# A minibinder against an Acinetobacter DUF4468 domain-containing protein

Target, the DUF4468 domain-containing protein from Acinetobacter: MNKQYILLISLLLAPTVNANLPRTKPLFAQMKNNQLCIFIQDDKASLGYENRAYVYTTNLDELSSRSDDYEKIYYNIEIPKGFKNCISIPLDHIERNKPHDIFIELDKTYSFRICISDKNQIYRVDQSQKCSNELYEVKEQKAQSLLDRIFAKIKEILARLFG

Starting minibinder: MPPLTPEEEKEFRRLRREAMRYLMSGDFRAFAETFARLADLVERGPDNPRLRAGYERLGAFLEELQ

Structure prediction before any mutation:
């Protein structure tokens, strides 16, 4: 039995630990010409093996056949980093009002989870993997994350000084 | 060891997408079963670097769970 089977068996026997699962990096989207325009915001991204970007969707509905899911391998492309340079997914691959995972696999894996309404609006998916009523918007999360990192550093410094 | 056919490579990618779906949903039993099938496919085509790269990326997620 190879090491990966041993790791897999250990995972099944570990009682625990789902709260700290590894997470994919954020994927972003906007509607463009009735297609889902997806991109990333990662300055350090590079293409994967053989200079590939592997893009796919997964319908999370339990009754879905998933036969309409999108899958495509892109080679030697410019990494999609914005609305003007995005990968477009035709909406006929995305069943309306059903939760979907959307992936771009590069050197790292980028994903997010969305629903698309009958009016072609993008909605967030809740923690129960159901479409929510919260509209998805591309927000500049860097300012909020930067503030969070600054506050974390301040707390760390104070802990060293007073702890 | 002969390389995987195009149909077998397509099935490998489908299984890998299913493994990712189970992993991202926390269904570790279904993930384990799917991962074992992926391992079997990799063993049949040891000289297929595309399959090995995809398999190793999935293995990296497993190591992060440790």
């Amino acid at each position: 039995m190879n090491k990966q089977y041993i790791l897999l068996i250990s995972l099944l026997l570990a009682p625990t630990v789902n709260a700290n699962l590894p997470r994919t990096k954020p994927l972003f989207a906007q509607m463009k010409n009735n297609q889902l325009c997806i991109f990333i915001q990662d300055d350090k991204a590079s293409l994967g093996y053989e200079n590939r970007a592997y893009v796919y969707t997964t319908n999370l509905d339990e009754l879905s056949s998933r036969s309409d899911d999108y899958e495509k391998i892109y080679y030697n492309i410019e990494i999609p980093k914005g609305f003007k340079n995005c990968i477009s997914i035709p909406l006929d691959h995305i069943e309306r009002n059903k939760p979907h995972d959307i992936f771009i696999e590069l050197d790292k894996t980028y994903s997010f989870r969305i629903c698309i309404s009958d009016k072609n609006q993008i909605y967030r998916v809740d923690q129960s993997q159901k479409c929510s009523n919260e509209l998805y918007e591309v927000k500049e999360q860097k300012a909020q994350s930067l503030l969070d990192r600054i506050f974390a550093k301040i707390k760390e410094i104070l802990a060293r000084l007073f702890g | 060891m002969p390389p995987l056919t195009p149909e077998e490579e397509k099935e490998f990618r489908r299984l890998r997408r299913e493994a990712m779906r189970y992993l991202m949903s926390g269904d570790f039993r279904a993930f384990a079963e799917t991962f074992a099938r992926l391992a079997d496919l990799v063993e049949r085509g040891p000289d297929n670097p595309r399959l090995r790269a995809g398999y190793e990326r999935l293995g990296a997620f497993l190591e992060e769970l440790q």

All structures and binding effects described here were computed, and none was measured.

## Helices 1 and 3 against the target's strands and loops

The first step was A53I, in the binder's helix 3, where alanine packed against target Y49. With this mutation, the complex was predicted to form less readily. Isoleucine held no steady contact, perhaps because its branched side chain fitted poorly there. The starting design remained the incumbent.

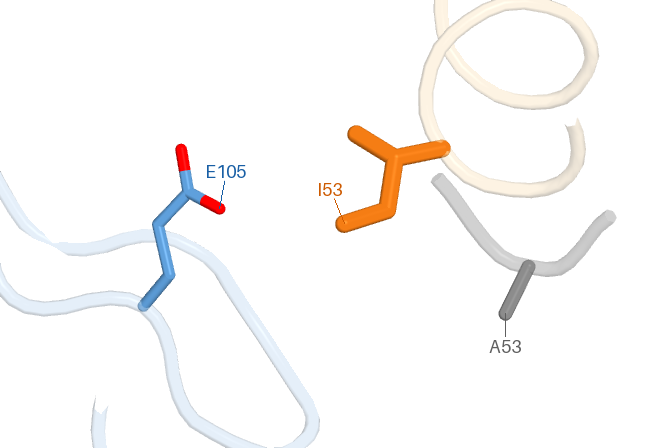
A53I near target E105, with the old binder overlaid on the new pose, the old side chain gray, the new one orange and target residues blue. Dashes in these pictures mark polar contacts in a single prediction; the discussion ignores those that don't recur across predictions.

Next came R17V in helix 1, where arginine hydrogen-bonded to target Y54, packed on Y56 and E71, and formed a salt bridge with E71. Versus the incumbent, R17V was predicted to bind far worse. No reliable pose emerged, plausibly because valine has neither arginine's reach nor its charge.

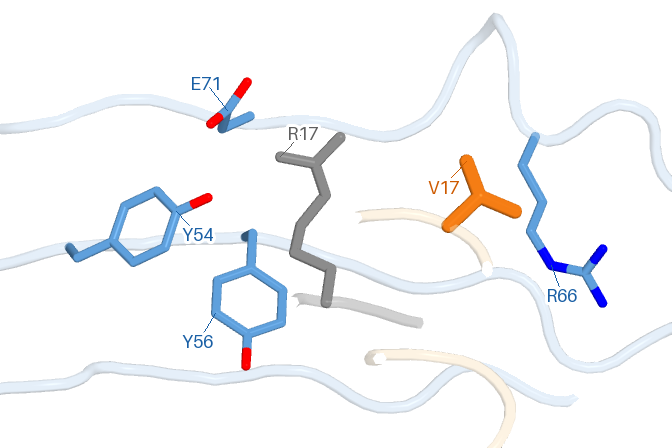
R17V overlaid on the earlier pose, with target Y54, Y56, R66 and E71.

R57A shortened a helix 3 arginine that hydrogen-bonded to the backbone of target D107 and lay against K108. The variant showed a loss in predicted affinity. Alanine made no lasting contact and the pose shifted, suggesting that arginine helped hold the binder against this loop.

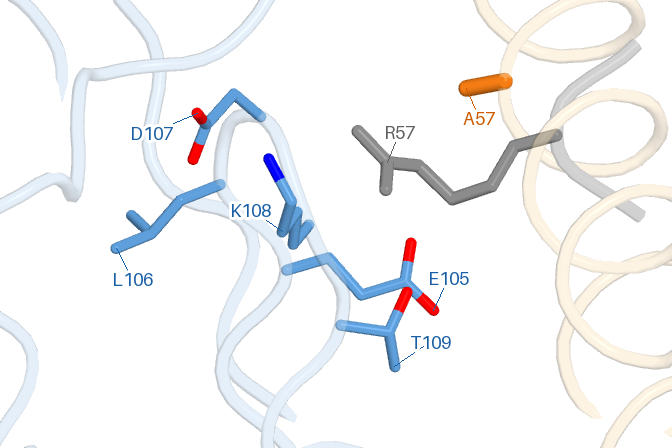
R57A with target residues E105 through T109.

P49D replaced a helix 3 proline that only grazed target Y49. In this variant, predicted recognition of the target was much poorer. The complex could not be placed with confidence. So faint a contact does not explain this, though aspartate may have been repelled by the target's neighboring E50.

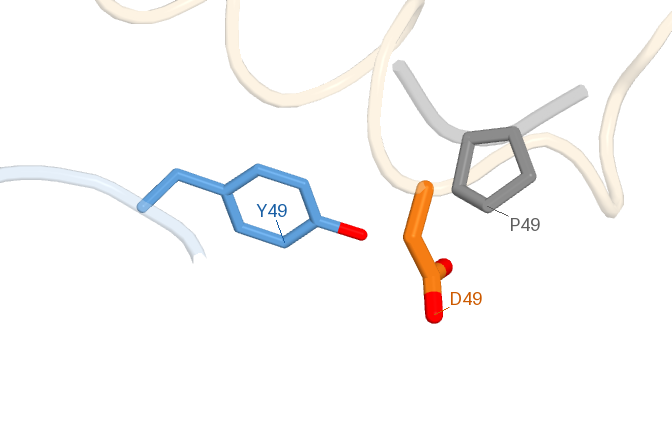
P49D with target Y49.

R13K altered a helix 1 arginine that rested on target Y54, E71 and I73 and paired with the charge of E71. With lysine there, the complex was expected to form far less readily. No dependable pose was found. Since the charge was conserved, arginine's flat guanidinium group probably mattered too.

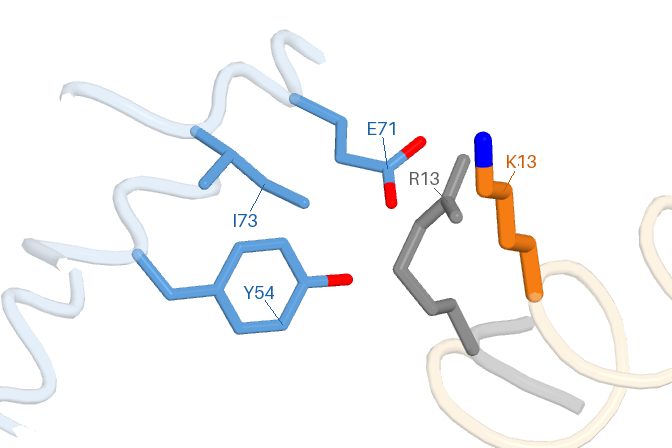
R13K overlaid on the earlier pose, with target Y54, E71 and I73.

## Around target E105 and Y49

The next step, R16Y, replaced a helix 1 arginine that formed a salt bridge with target E105. Compared with the incumbent, R16Y was predicted to bind better, and it was carried forward. Tyrosine packed on target Y54, Y56 and E105 and hydrogen-bonded to E105, while binder R57 took up a salt bridge with that glutamate. Binder S25 lost its hydrogen bond to target Q129, and binder A53 left target Y49. The ring likely helped by adding aromatic packing while still offering E105 a polar partner.

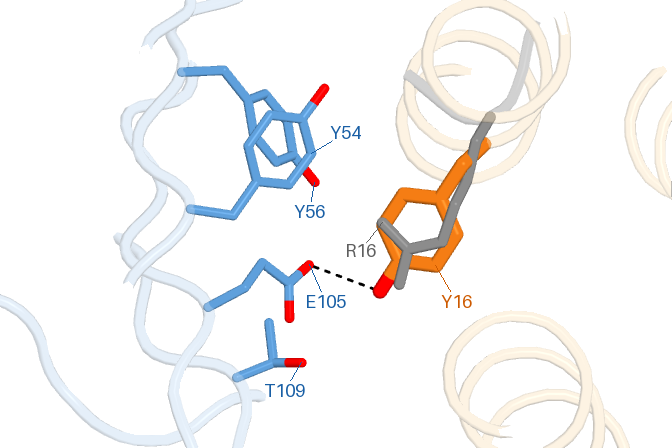
R16Y with target Y54, Y56, E105 and T109.

P49K changed the binder proline that by then packed on target Y49. This variant brought a gain in predicted affinity and became the incumbent. Lysine also lay against Y49, binder A53 returned to that ring, and binder L65 reached target N20. Set beside P49D, this suggested that a long, positive side chain suits the region near target E50, although no salt bridge from lysine appeared.

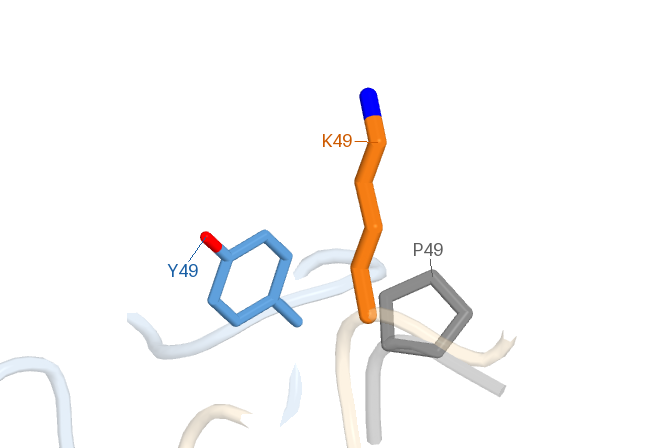
P49K with target Y49.

## The target's P22 loop and adjoining strands

F61K replaced a helix 3 phenylalanine that packed against target P22, T24 and T109. Modelled recognition of the target was much poorer in this variant. Lysine kept P22 and hydrogen-bonded to the backbone of target R23, but lost both threonines, and binder L65 left target N20. One added polar link apparently could not replace a broad nonpolar ring.

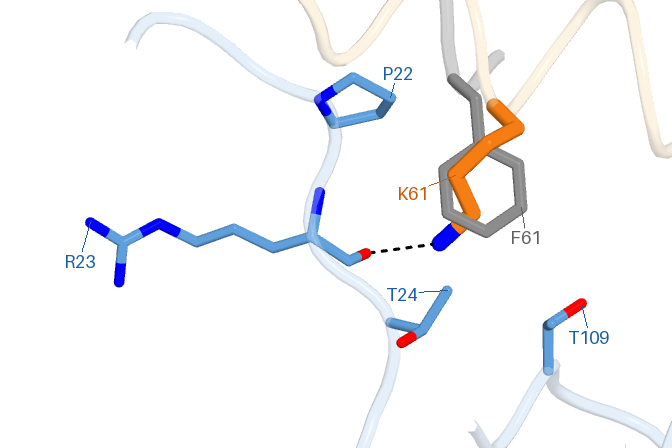
F61K with target P22, R23, T24 and T109.

Y16K exchanged the binder tyrosine then packing on target Y56 and E105 and hydrogen-bonding to the latter. With this mutation, the complex was predicted to form far less readily. It yielded no trustworthy pose. Both arginine and lysine had fared worse than tyrosine, so this position seemed to reward the ring over a positive charge.

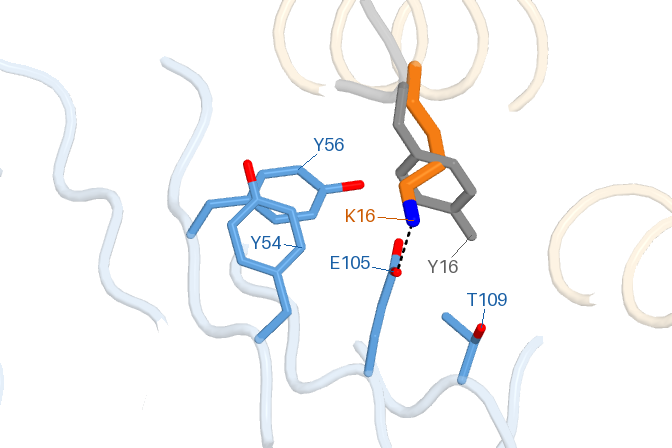
Y16K with target Y54, Y56, E105 and T109.

R21D reversed the charge of a helix 1 arginine that lay against target T58 and R66, close to the like charge of R66. Against the incumbent, R21D was computed to bind far worse. Its pose was uncertain. Relieving an apparent repulsion might have looked attractive, but the short aspartate probably sacrificed the packing of arginine's long chain.

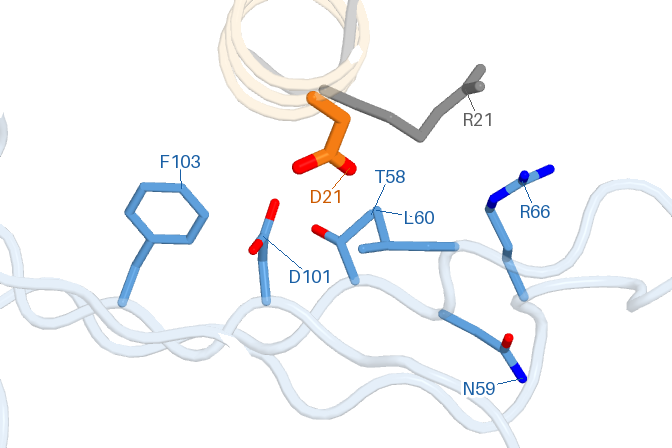
R21D overlaid on the earlier pose, with target T58, L60, R66, D101 and F103.

R17V was then tried on the updated incumbent, whose arginine packed on target Y54, Y56 and E71, with the same hydrogen bond and salt bridge as before. The variant suffered a large loss in predicted affinity. Again no reliable pose emerged, so the mutations gained since had apparently not made this arginine dispensable.

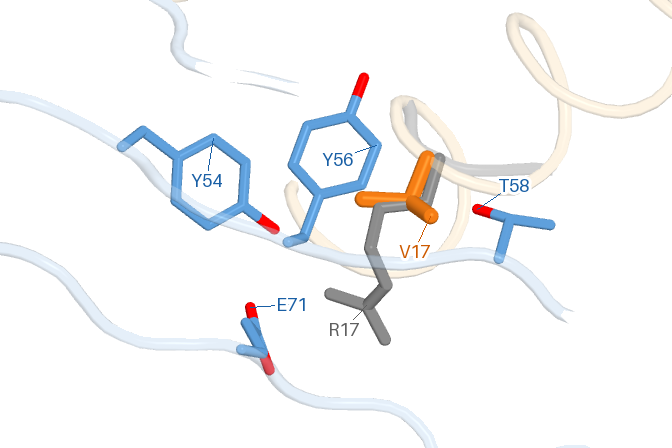
R17V overlaid on the earlier pose, with target Y54, Y56, T58 and E71.

## Helix 2 and the flanks of helix 1

A39G trimmed a helix 2 alanine that had touched target Y5 at the start but no longer held a steady contact. In this variant, predicted recognition of the target was better, and it became the incumbent. Glycine made no steady contact either, and binder M24 lost its packing on target T24. The contacts do not explain the gain.

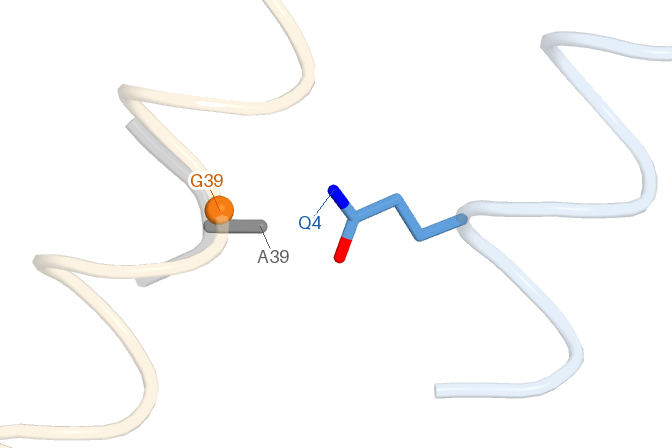
A39G with target Q4.

M24D replaced a helix 1 methionine that packed on target P22 and made a backbone hydrogen bond with R113. With aspartate there, the complex was expected to form far less readily. No convincing pose was obtained. A short, charged side chain was probably a poor substitute for methionine's nonpolar packing.

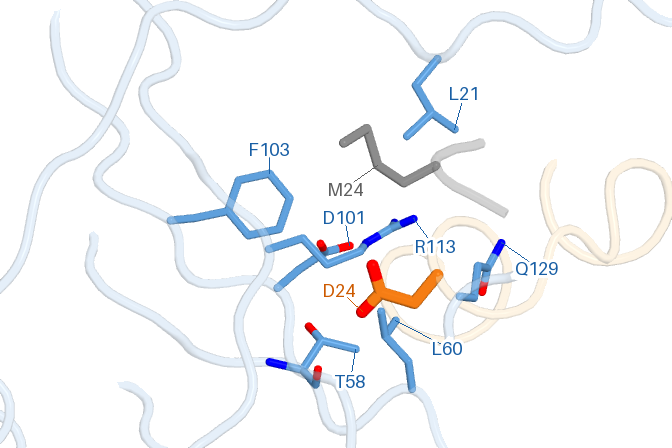
M24D overlaid on the earlier pose, with target L21, D101, F103 and R113.

F31G removed a helix 2 ring that had no persistent contact with the target. Versus the incumbent, F31G was predicted to bind worse. Glycine likewise stayed out of contact, while binder F28 newly packed on target L21. The interface offers no clear explanation, but losing the ring may have loosened the binder's own fold.

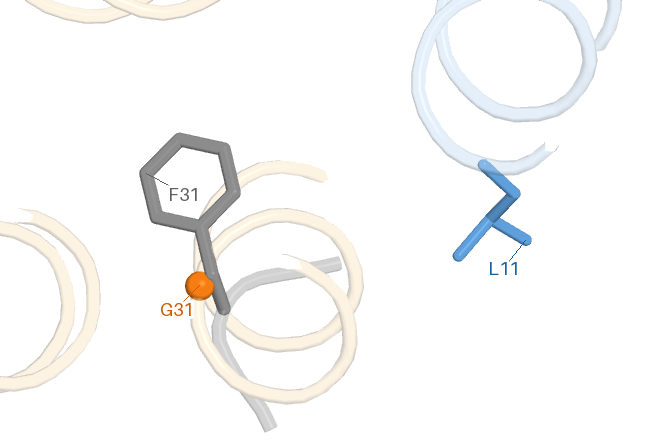
F31G with target L11.

R13K was revisited, with the binder arginine now packing on target Y54 and I73, forming a salt bridge with E71 and sitting near the like-charged R52. The variant showed a large drop in predicted affinity. Lysine kept the salt bridge but lost the packing, and binder R17 and A53 lost their packing on target Y54 and Y49, respectively. New contacts from binder R21, M24 and S25 to target L60, T24 and Q129 did not compensate. As before, charge alone seemed insufficient.

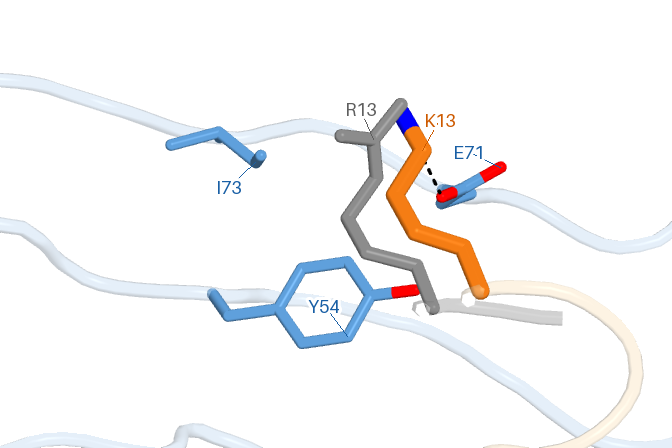
R13K with target Y54, E71 and I73.

M24K changed the binder methionine that lay on target P22 and shared a backbone hydrogen bond with R113. Predicted recognition of the target was poorer in this variant, and the incumbent stood. Lysine preserved the hydrogen bond but packed on target F103 instead of P22, while binder R21 reached target L60. The loss was smaller than with aspartate, suggesting that a long chain partly mimicked methionine but that neither charge was welcome.

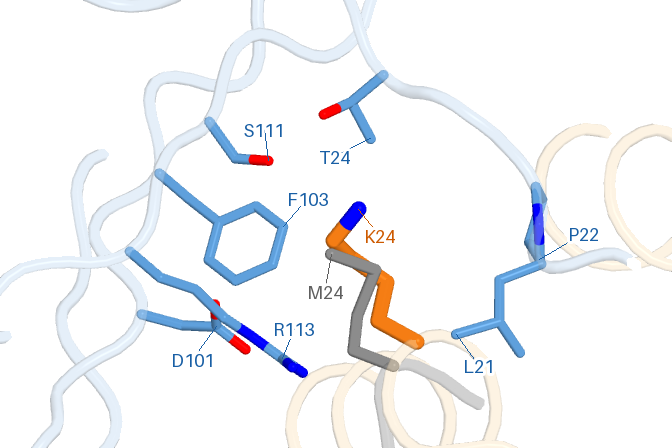
M24K with target P22, T24, F103 and R113.

## The whole interface

The best design carried R16Y, P49K and A39G. It was predicted to bind far better than the starting design, with a confidently modelled interface.

Final minibinder: MPPLTPEEEKEFRRLYREAMRYLMSGDFRAFAETFARLGDLVERGPDNKRLRAGYERLGAFLEELQ

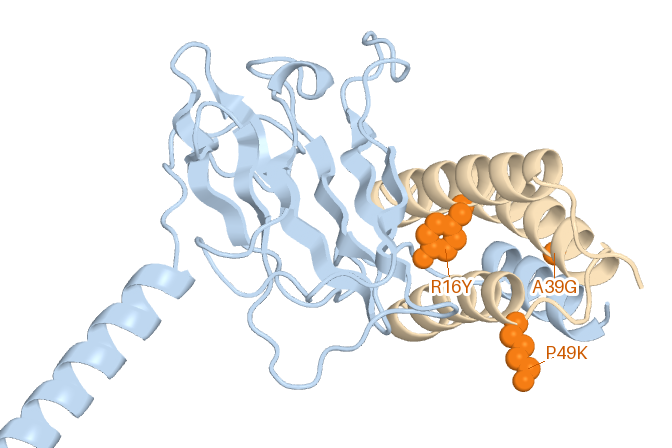
The final complex, with the target pale blue, the binder pale orange and side chains that differ from the start shown as orange spheres.

On helix 1, the predictions favor arginines at binder positions 13 and 17, combining packing around target Y54 with salt bridges to E71. They favor tyrosine at 16, against target Y56 and E105, and arginine over aspartate at 21, despite the nearby target R66. Around target P22, they favor nonpolar side chains: methionine at binder position 24 and phenylalanine at 61.

On helix 3, they favor arginine at 57, reaching the target from E105 to T109, with lysine at 49 and a small alanine at 53 beside target Y49. On helix 2, they favor keeping F31 and placing glycine at 39, though neither made a steady target contact.

The predictions argue against shortening the interface arginines, treating lysine as equivalent to arginine at 13, putting aspartate at 49, or placing charges at 16, 24 or 61. This target appears to prefer side chains that pack as well as pair with its charges.